The target was Grainyhead-like protein 3 from Percomorphaceae, possibly a single domain of it: MKRLYPDREQVSSAPSKHARREDPQRVLLYVRTHTEEVFDALMLSAPTLSGLRDAVSEKYGLQKDTIGKIYKKCKRGIFIHMDDNIIQHYTNQAAFLIEMSEVSNGQFQVTLIEV

The starting binder was an antibody Fv: VH: QVQLVQSGAEVKKPGSSVKVSCKASGGRFSIHDISWVRQAPGQGLEWMGWIDSILGLENYAQKFQGRVIITADESSNTAYMELNSLKSEDTAVYYCAKNHEIRVGRILVTLGISLGIWGQGTMVTVSS VL: DIVLTQTPLSLPVSLGDQASISCRSSQSLVNSNGNNYLHWYLQKPGQSPKLLIYKASNRFSGVPDRFSGSGSGTDFTLKISRVEAEDLGVYFCSQSIKDYTATFGAGTKLELK

A model of the two together, with the target as the first chain:
Amino acid sequence: MKRLYPDREQVSSAPSKHARREDPQRVLLYVRTHTEEVFDALMLSAPTLSGLRDAVSEKYGLQKDTIGKIYKKCKRGIFIHMDDNIIQHYTNQAAFLIEMSEVSNGQFQVTLIEV
Amino acid sequence: QVQLVQSGAEVKKPGSSVKVSCKASGGRFSIHDISWVRQAPGQGLEWMGWIDSILGLENYAQKFQGRVIITADESSNTAYMELNSLKSEDTAVYYCAKNHEIRVGRILVTLGISLGIWGQGTMVTVSS
Amino acid sequence: DIVLTQTPLSLPVSLGDQASISCRSSQSLVNSNGNNYLHWYLQKPGQSPKLLIYKASNRFSGVPDRFSGSGSGTDFTLKISRVEAEDLGVYFCSQSIKDYTATFGAGTKLELK
């Protein structure tokens, strides 16, 4: 029996201690759904989970409070919770397939699958 | 509208294997969250397993664990179910079925294992 | 495994009757988000099954409003307010509460008296 999503372990994503103090920068990601051929830009206003949630909500026309947990599926096949630490470590231009599943009436779980 | 078209009927001997295909058409990149369900003659429905080719996940009913392999080939938009070590009790119609999806805003959202689109079925007969 | 018990196994009706089919689960089908992961299918003679109701009470697209689902936890009911000829066939309940698995009930055959 396989778990669909990780639910108990937090991947240790230490803040980048090597990052110098920089001006806040928008994170640029590339995303597509399984029905699309071409990736679109997804611009985060802040390198945070809230910034990611906002960008996903805007791009797909969703209310922000209907987006629940956001996961990343790594190339090794491991699912991890997305959080501020992981997002802050992205270089720009990371590319993902995005998939959404309803977990309750009107509530969605998001998975970003590394390409 | 996505349609699921399955391979044709097969007659097999006990101890052999069968591999049934399920090709999605009518949409782009549509073969991803497929279940396989079988129905022995005059009997009810039996869920065998599921694959999500986007998430790279699969799960099987315990009864079939170790005998069934479900795969997907995204390039041909085709899912497959292989059942090994066939017995006469495996004589059944085998269905592929896709999870129910709805459009919310500008994205399709899956609704779990609630099977909204079904293939036409593939009869597999296992006889000596 | 979660066992679904449907009653009755055969339900003779006249056209225009109200019909009621029960599905009882060996375990609760409500998860922490409040949804009931119980679904209903109809298989007409010679056809593939078709989804009627998902998550206990939501009608699938194109399903007439004479079909309704209700129930929570372990006890669920499918009702047909006025049976039509096109409603004849075998009705299956199915659950999907755990770990991307599913099971089906044994079926209820809706048939003319």

The site centered on the target's I98–V103 strand, the loop after it, and neighboring residues including T33, Y60, L62 and F108. CDR-H3 lay along that strand, and CDR-H2 sat near E99. Binder residues carry H: for the heavy chain or L: for the light, target residues have no prefix, and numbering is sequential along each chain. All structures and changes in binding were computed, not measured.

## Trial 1

As a result of H:H32T, H:I107W and H:L111R, much predicted affinity was lost. H:H32 had rested against H34, H:L111 against E102, and H:I107 among T33, Y60, L62 and M100. Tryptophan may have been too bulky for that pocket, but the variant could not be placed reliably, and no single mutation could be blamed.

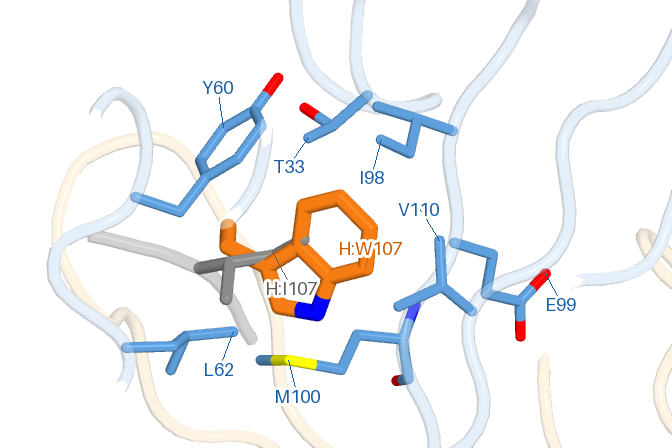
H:I107W near T33, Y60, L62 and M100, with the old side chain gray, the new one orange and target residues blue. Each close-up shows one of several predicted models, with close polar atoms joined by dashes; the text follows the consensus of the predictions, so the two can differ.

## Trial 2

Given H:D52N, the variant was expected to surpass the starting design in binding. The CDR-H2 aspartate had sat close to the negatively charged E99, whereas the neutral, similarly sized asparagine only grazed it. Relief of repulsion probably outweighed the loss of a salt bridge between H:R28 and E37. This became the working design.

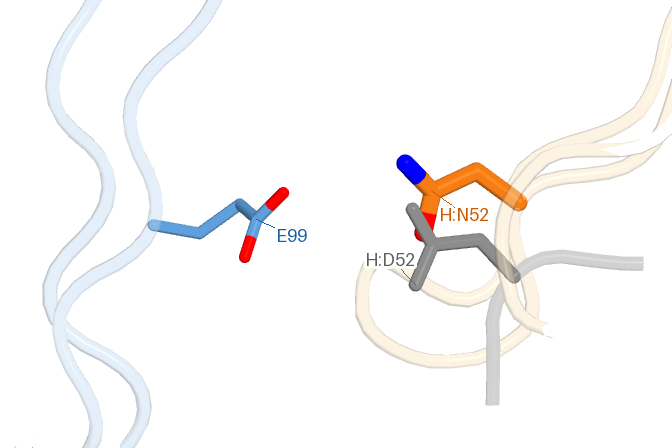
H:D52N beside E99.

## Trial 3

With H:H32Y, H:I54L and H:V104I, the binder was predicted to bind far less strongly. The original residues had touched H34 (H:H32), H34 and I113 (H:I54), and L62 and F108 (H:V104). Although each substitution was fairly conservative, together they left no dependable model of the complex to explain the loss.

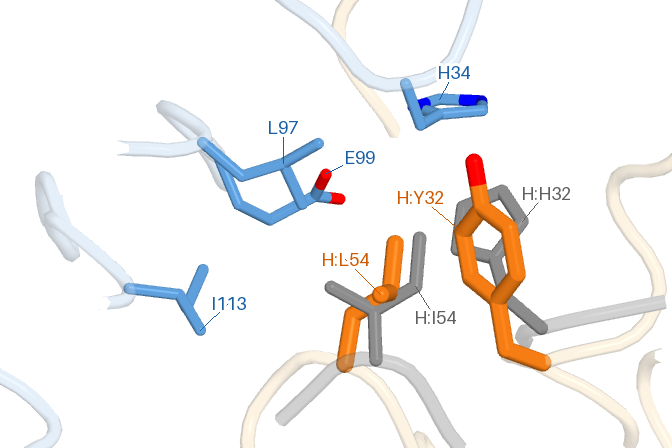
H:I54L and H:H32Y laid onto the earlier pose, near H34, L97, E99 and I113.

## Trial 4

H:R28Y cost predicted affinity. In CDR-H1, tyrosine packed against T35, which arginine had only brushed, but a backbone hydrogen bond between H:T110 and M100 disappeared. The added contact apparently did not make up for weaker pairing along the strand, and arginine stayed.

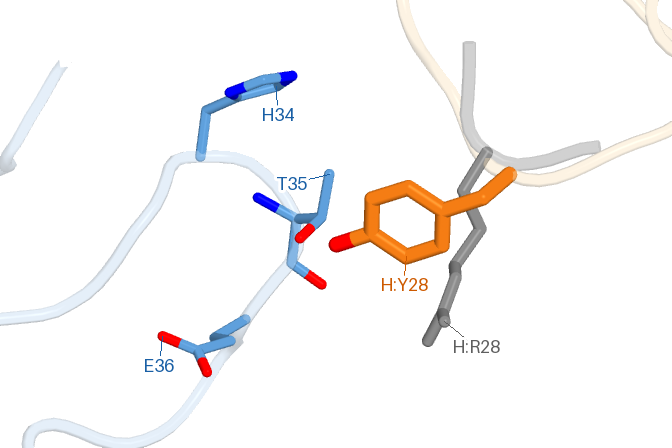
H:R28Y near H34, T35 and E36.

## Trial 5

Given H:L55R, L:V30L and L:N31S, the variant was expected to bind better than the working design. H:R55 kept leucine's packing on F79 and E99, gave up T111 and hydrogen-bonded to Q109. The backbone bond to K73 passed from H:55 to H:S53, while H:I54 left H34 and H:L57 left F79. A long, positive side chain plausibly suited the surroundings of E99.

In CDR-L1, L:S31 preserved the hydrogen bond to the S104 backbone but lost asparagine's packing on S104 and N105. L:30 made no lasting contact in either form. All three mutations were carried forward, their separate contributions unknown.

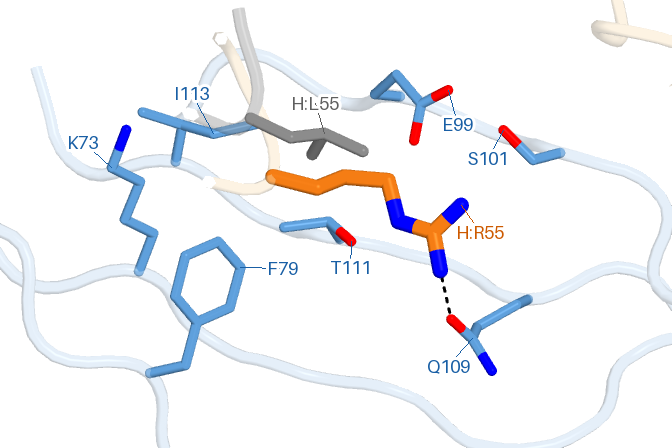
H:L55R among K73, F79, E99, Q109 and T111.

## Trial 6

Once given H:L108F, H:V109I and L:Y37W, the binder was predicted to bind much less strongly. H:F108 turned a glancing contact with T35 into packing, H:I109 kept valine's partners (M100, S101, E102 and F108), and L:W37 added contact with E102 and a hydrogen bond to the S104 backbone. However, H:V104 left F108, and H:R106 exchanged its bond to the E58 backbone for salt bridges with E36 and D40. The larger side chains together may have displaced CDR-H3.

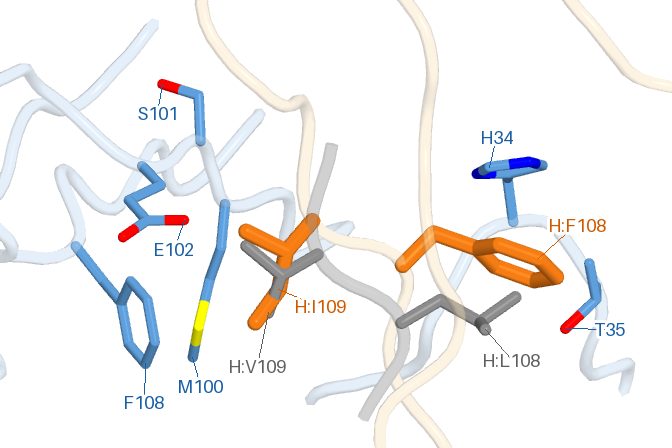
H:V109I and H:L108F near T35, M100, S101, E102 and F108.

## Trial 7

As a result of H:R55Y, H:L108Q and L:N33Y, predicted affinity fell sharply. H:R55 had engaged F79, E99 and Q109, H:L108 had skimmed T35 and M100, and L:N33 had lain against N105 and G106. No trustworthy pose emerged, so the cause remained unresolved.

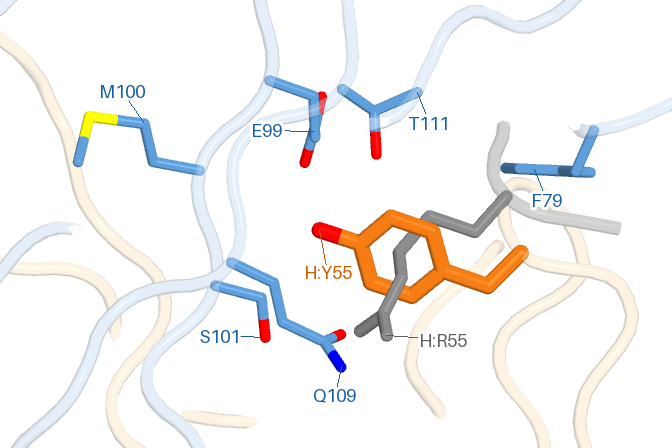
H:R55Y near F79, E99, Q109 and T111.

## Trial 8

Given L:D99S, the variant was expected to fall short of the working design. The CDR-L3 aspartate had packed against V103 and hydrogen-bonded to the S104 backbone. Serine, probably too short, held neither contact, and L:Y37 also lost its packing on S104. H:R55 traded its Q109 bond for a salt bridge with E99, apparently without compensating.

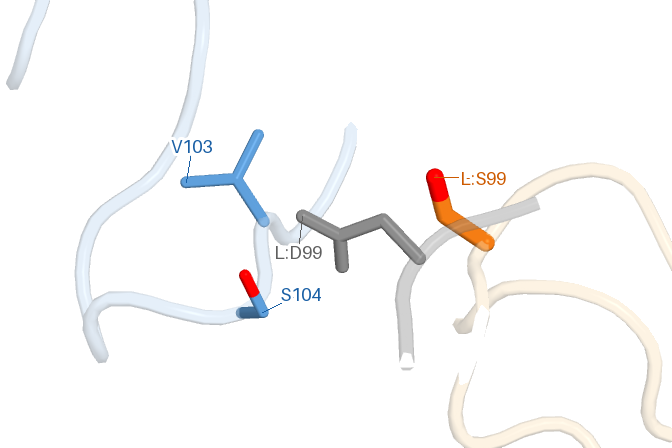
L:D99S beside V103 and S104.

## Trial 9

With H:L111V, the binder was predicted to bind less strongly. Leucine in CDR-H3 had packed against E102, which the shorter valine scarcely reached. CDR-H2 also rearranged, gaining contacts with H34, L97 and E99 but losing hydrogen bonds to K73 and Q109. Leucine's length seemed useful, since even a glutamate offers a nonpolar stem to pack against.

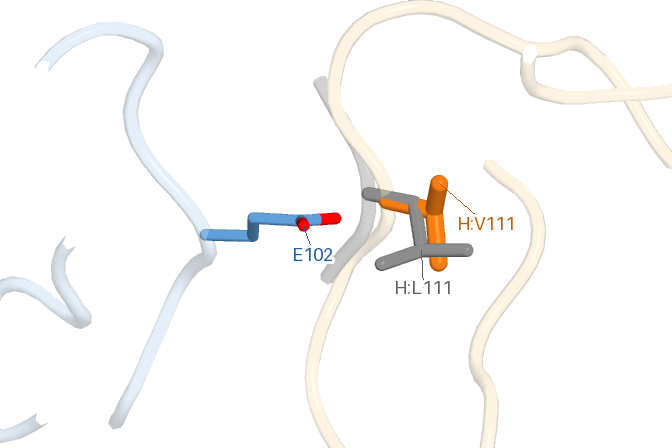
H:L111V beside E102.

## Trial 10

H:I107L brought a large loss of predicted affinity. Leucine still touched Y60, L62 and M100, but no longer T33. H:V104 came away from L62 and F108, and H:R106 again left the E58 backbone for E36 and D40. Because the two isomers differ only in branching, the pocket appeared to select for shape, with a poor fit unsettling the surrounding loop.

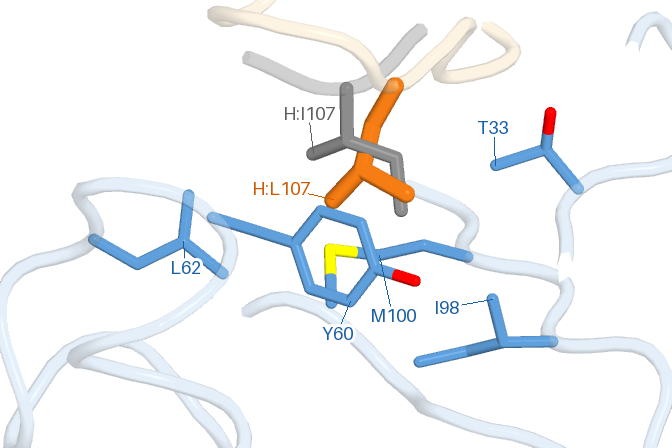
H:I107L among T33, Y60, L62 and M100.

## Trial 11

Given H:G112P, the variant was expected to outdo the working design in binding. Glycine had made only slight contact with E102. Proline packed against it, and L:Y37 gained a hydrogen bond to the same glutamate. The ring probably filled spare room and may also have stiffened CDR-H3. The mutation joined the working design.

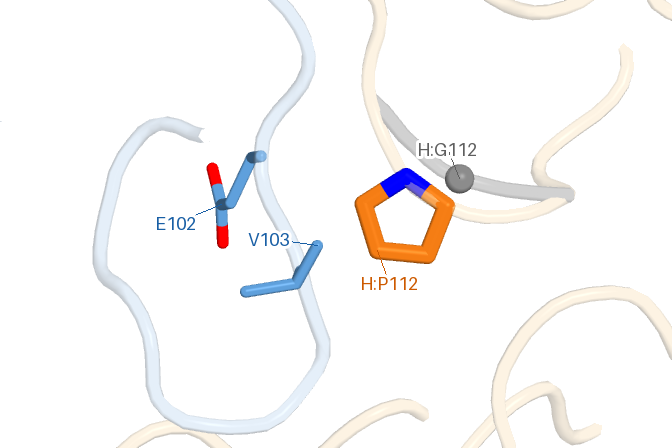
H:G112P near E102 and V103.

## Trial 12

Carrying H:V104I, L:L30V and L:D99P, the binder was predicted to bind far more weakly. H:I104 kept F108 but lost L62, and L:30 remained out of steady contact. L:P99 could not reproduce aspartate's hydrogen bonds to the backbone and side chain of S104. H:I107 also left L62, while H:R106 lost its bonds to E58 and Y60, paired with D40 and approached the like-charged K59. Disruption on either chain could have contributed.

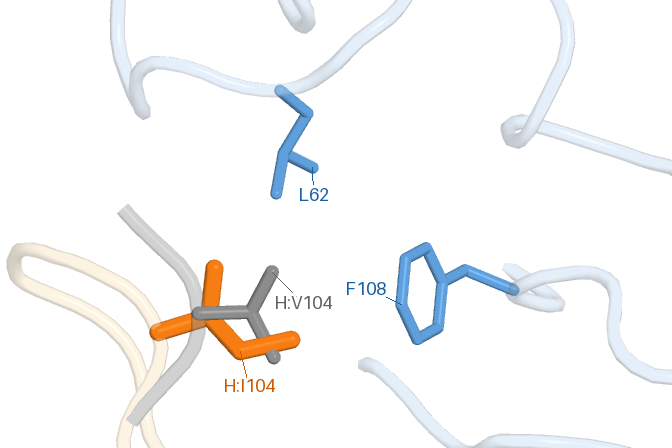
H:V104I beside L62 and F108.

## Trial 13

As a result of L:K98Q, predicted affinity was neither appreciably gained nor lost. Neither side chain at this CDR-L3 position contacted the target consistently, which probably explained why removing the charge mattered little. Lysine was retained.

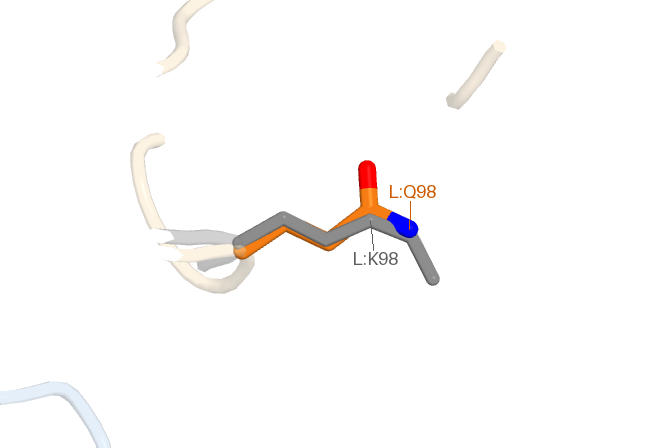
L:K98Q, with no target residue close enough to be drawn.

## Trial 14

Given H:V104N, L:N33S and L:K55N, the variant was expected to fall far short of the working design. H:N104 still touched L62 and F108, but set a polar amide against hydrophobic partners. L:S33 kept G106 and lost N105, and L:N55 forfeited lysine's salt bridge with E102 in CDR-L2. L:S31 and L:I97 also lost hydrogen bonds to S104. New polar contacts with T35, E99 and E102 seemed not to offset these combined losses.

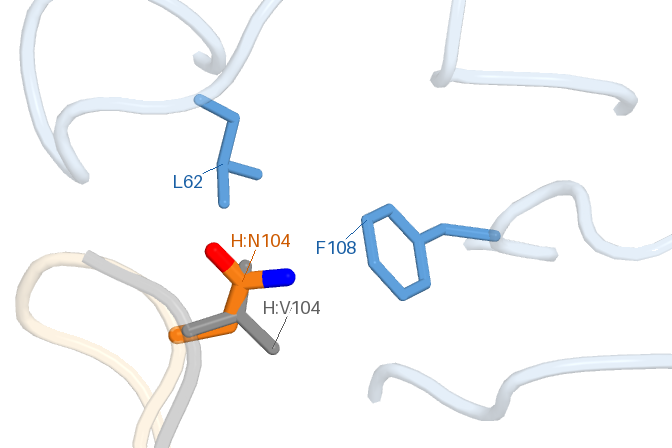
H:V104N beside L62 and F108.

## The final design

The best design came from trial 11 and carried H:D52N, H:L55R, H:G112P, L:V30L and L:N31S. It was predicted to bind far better than the start, with a confidently modelled interface.

Its sequence was: VH: QVQLVQSGAEVKKPGSSVKVSCKASGGRFSIHDISWVRQAPGQGLEWMGWINSIRGLENYAQKFQGRVIITADESSNTAYMELNSLKSEDTAVYYCAKNHEIRVGRILVTLPISLGIWGQGTMVTVSS VL: DIVLTQTPLSLPVSLGDQASISCRSSQSLLSSNGNNYLHWYLQKPGQSPKLLIYKASNRFSGVPDRFSGSGSGTDFTLKISRVEAEDLGVYFCSQSIKDYTATFGAGTKLELK

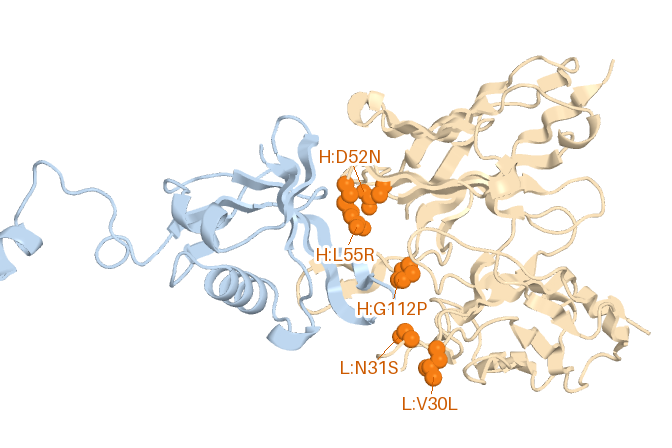
The final complex, with the target pale blue, the binder pale orange and side chains that differ from the start as orange spheres.

## What the target wanted

The predictions favored an undisturbed CDR-H3, with H:V104, H:I107 and H:V109 covering the hydrophobic patch around L62, M100 and F108. H:R106 bonded to the backbone of E58, K59 and Y60, and H:T110 paired with the strand at M100 and E102. Isoleucine's shape mattered at H:107. Valine looked safest at H:104 and H:109, though alternatives were tried only in combination.

Around E102, the models favored nonpolar packing from H:L111 and H:P112, alongside a positive charge at L:K55 and a hydrogen bond from L:Y37. S104 called for hydrogen-bonding partners, notably L:D99. Near E99, a neutral amide at H:52 beat an acid, and at the edge of the site, arginine at H:28 beat tyrosine.

The predictions argued against shortening H:L111 or L:D99, enlarging several interface residues at once, and accepting new salt bridges at the expense of the close fit of CDR-H3.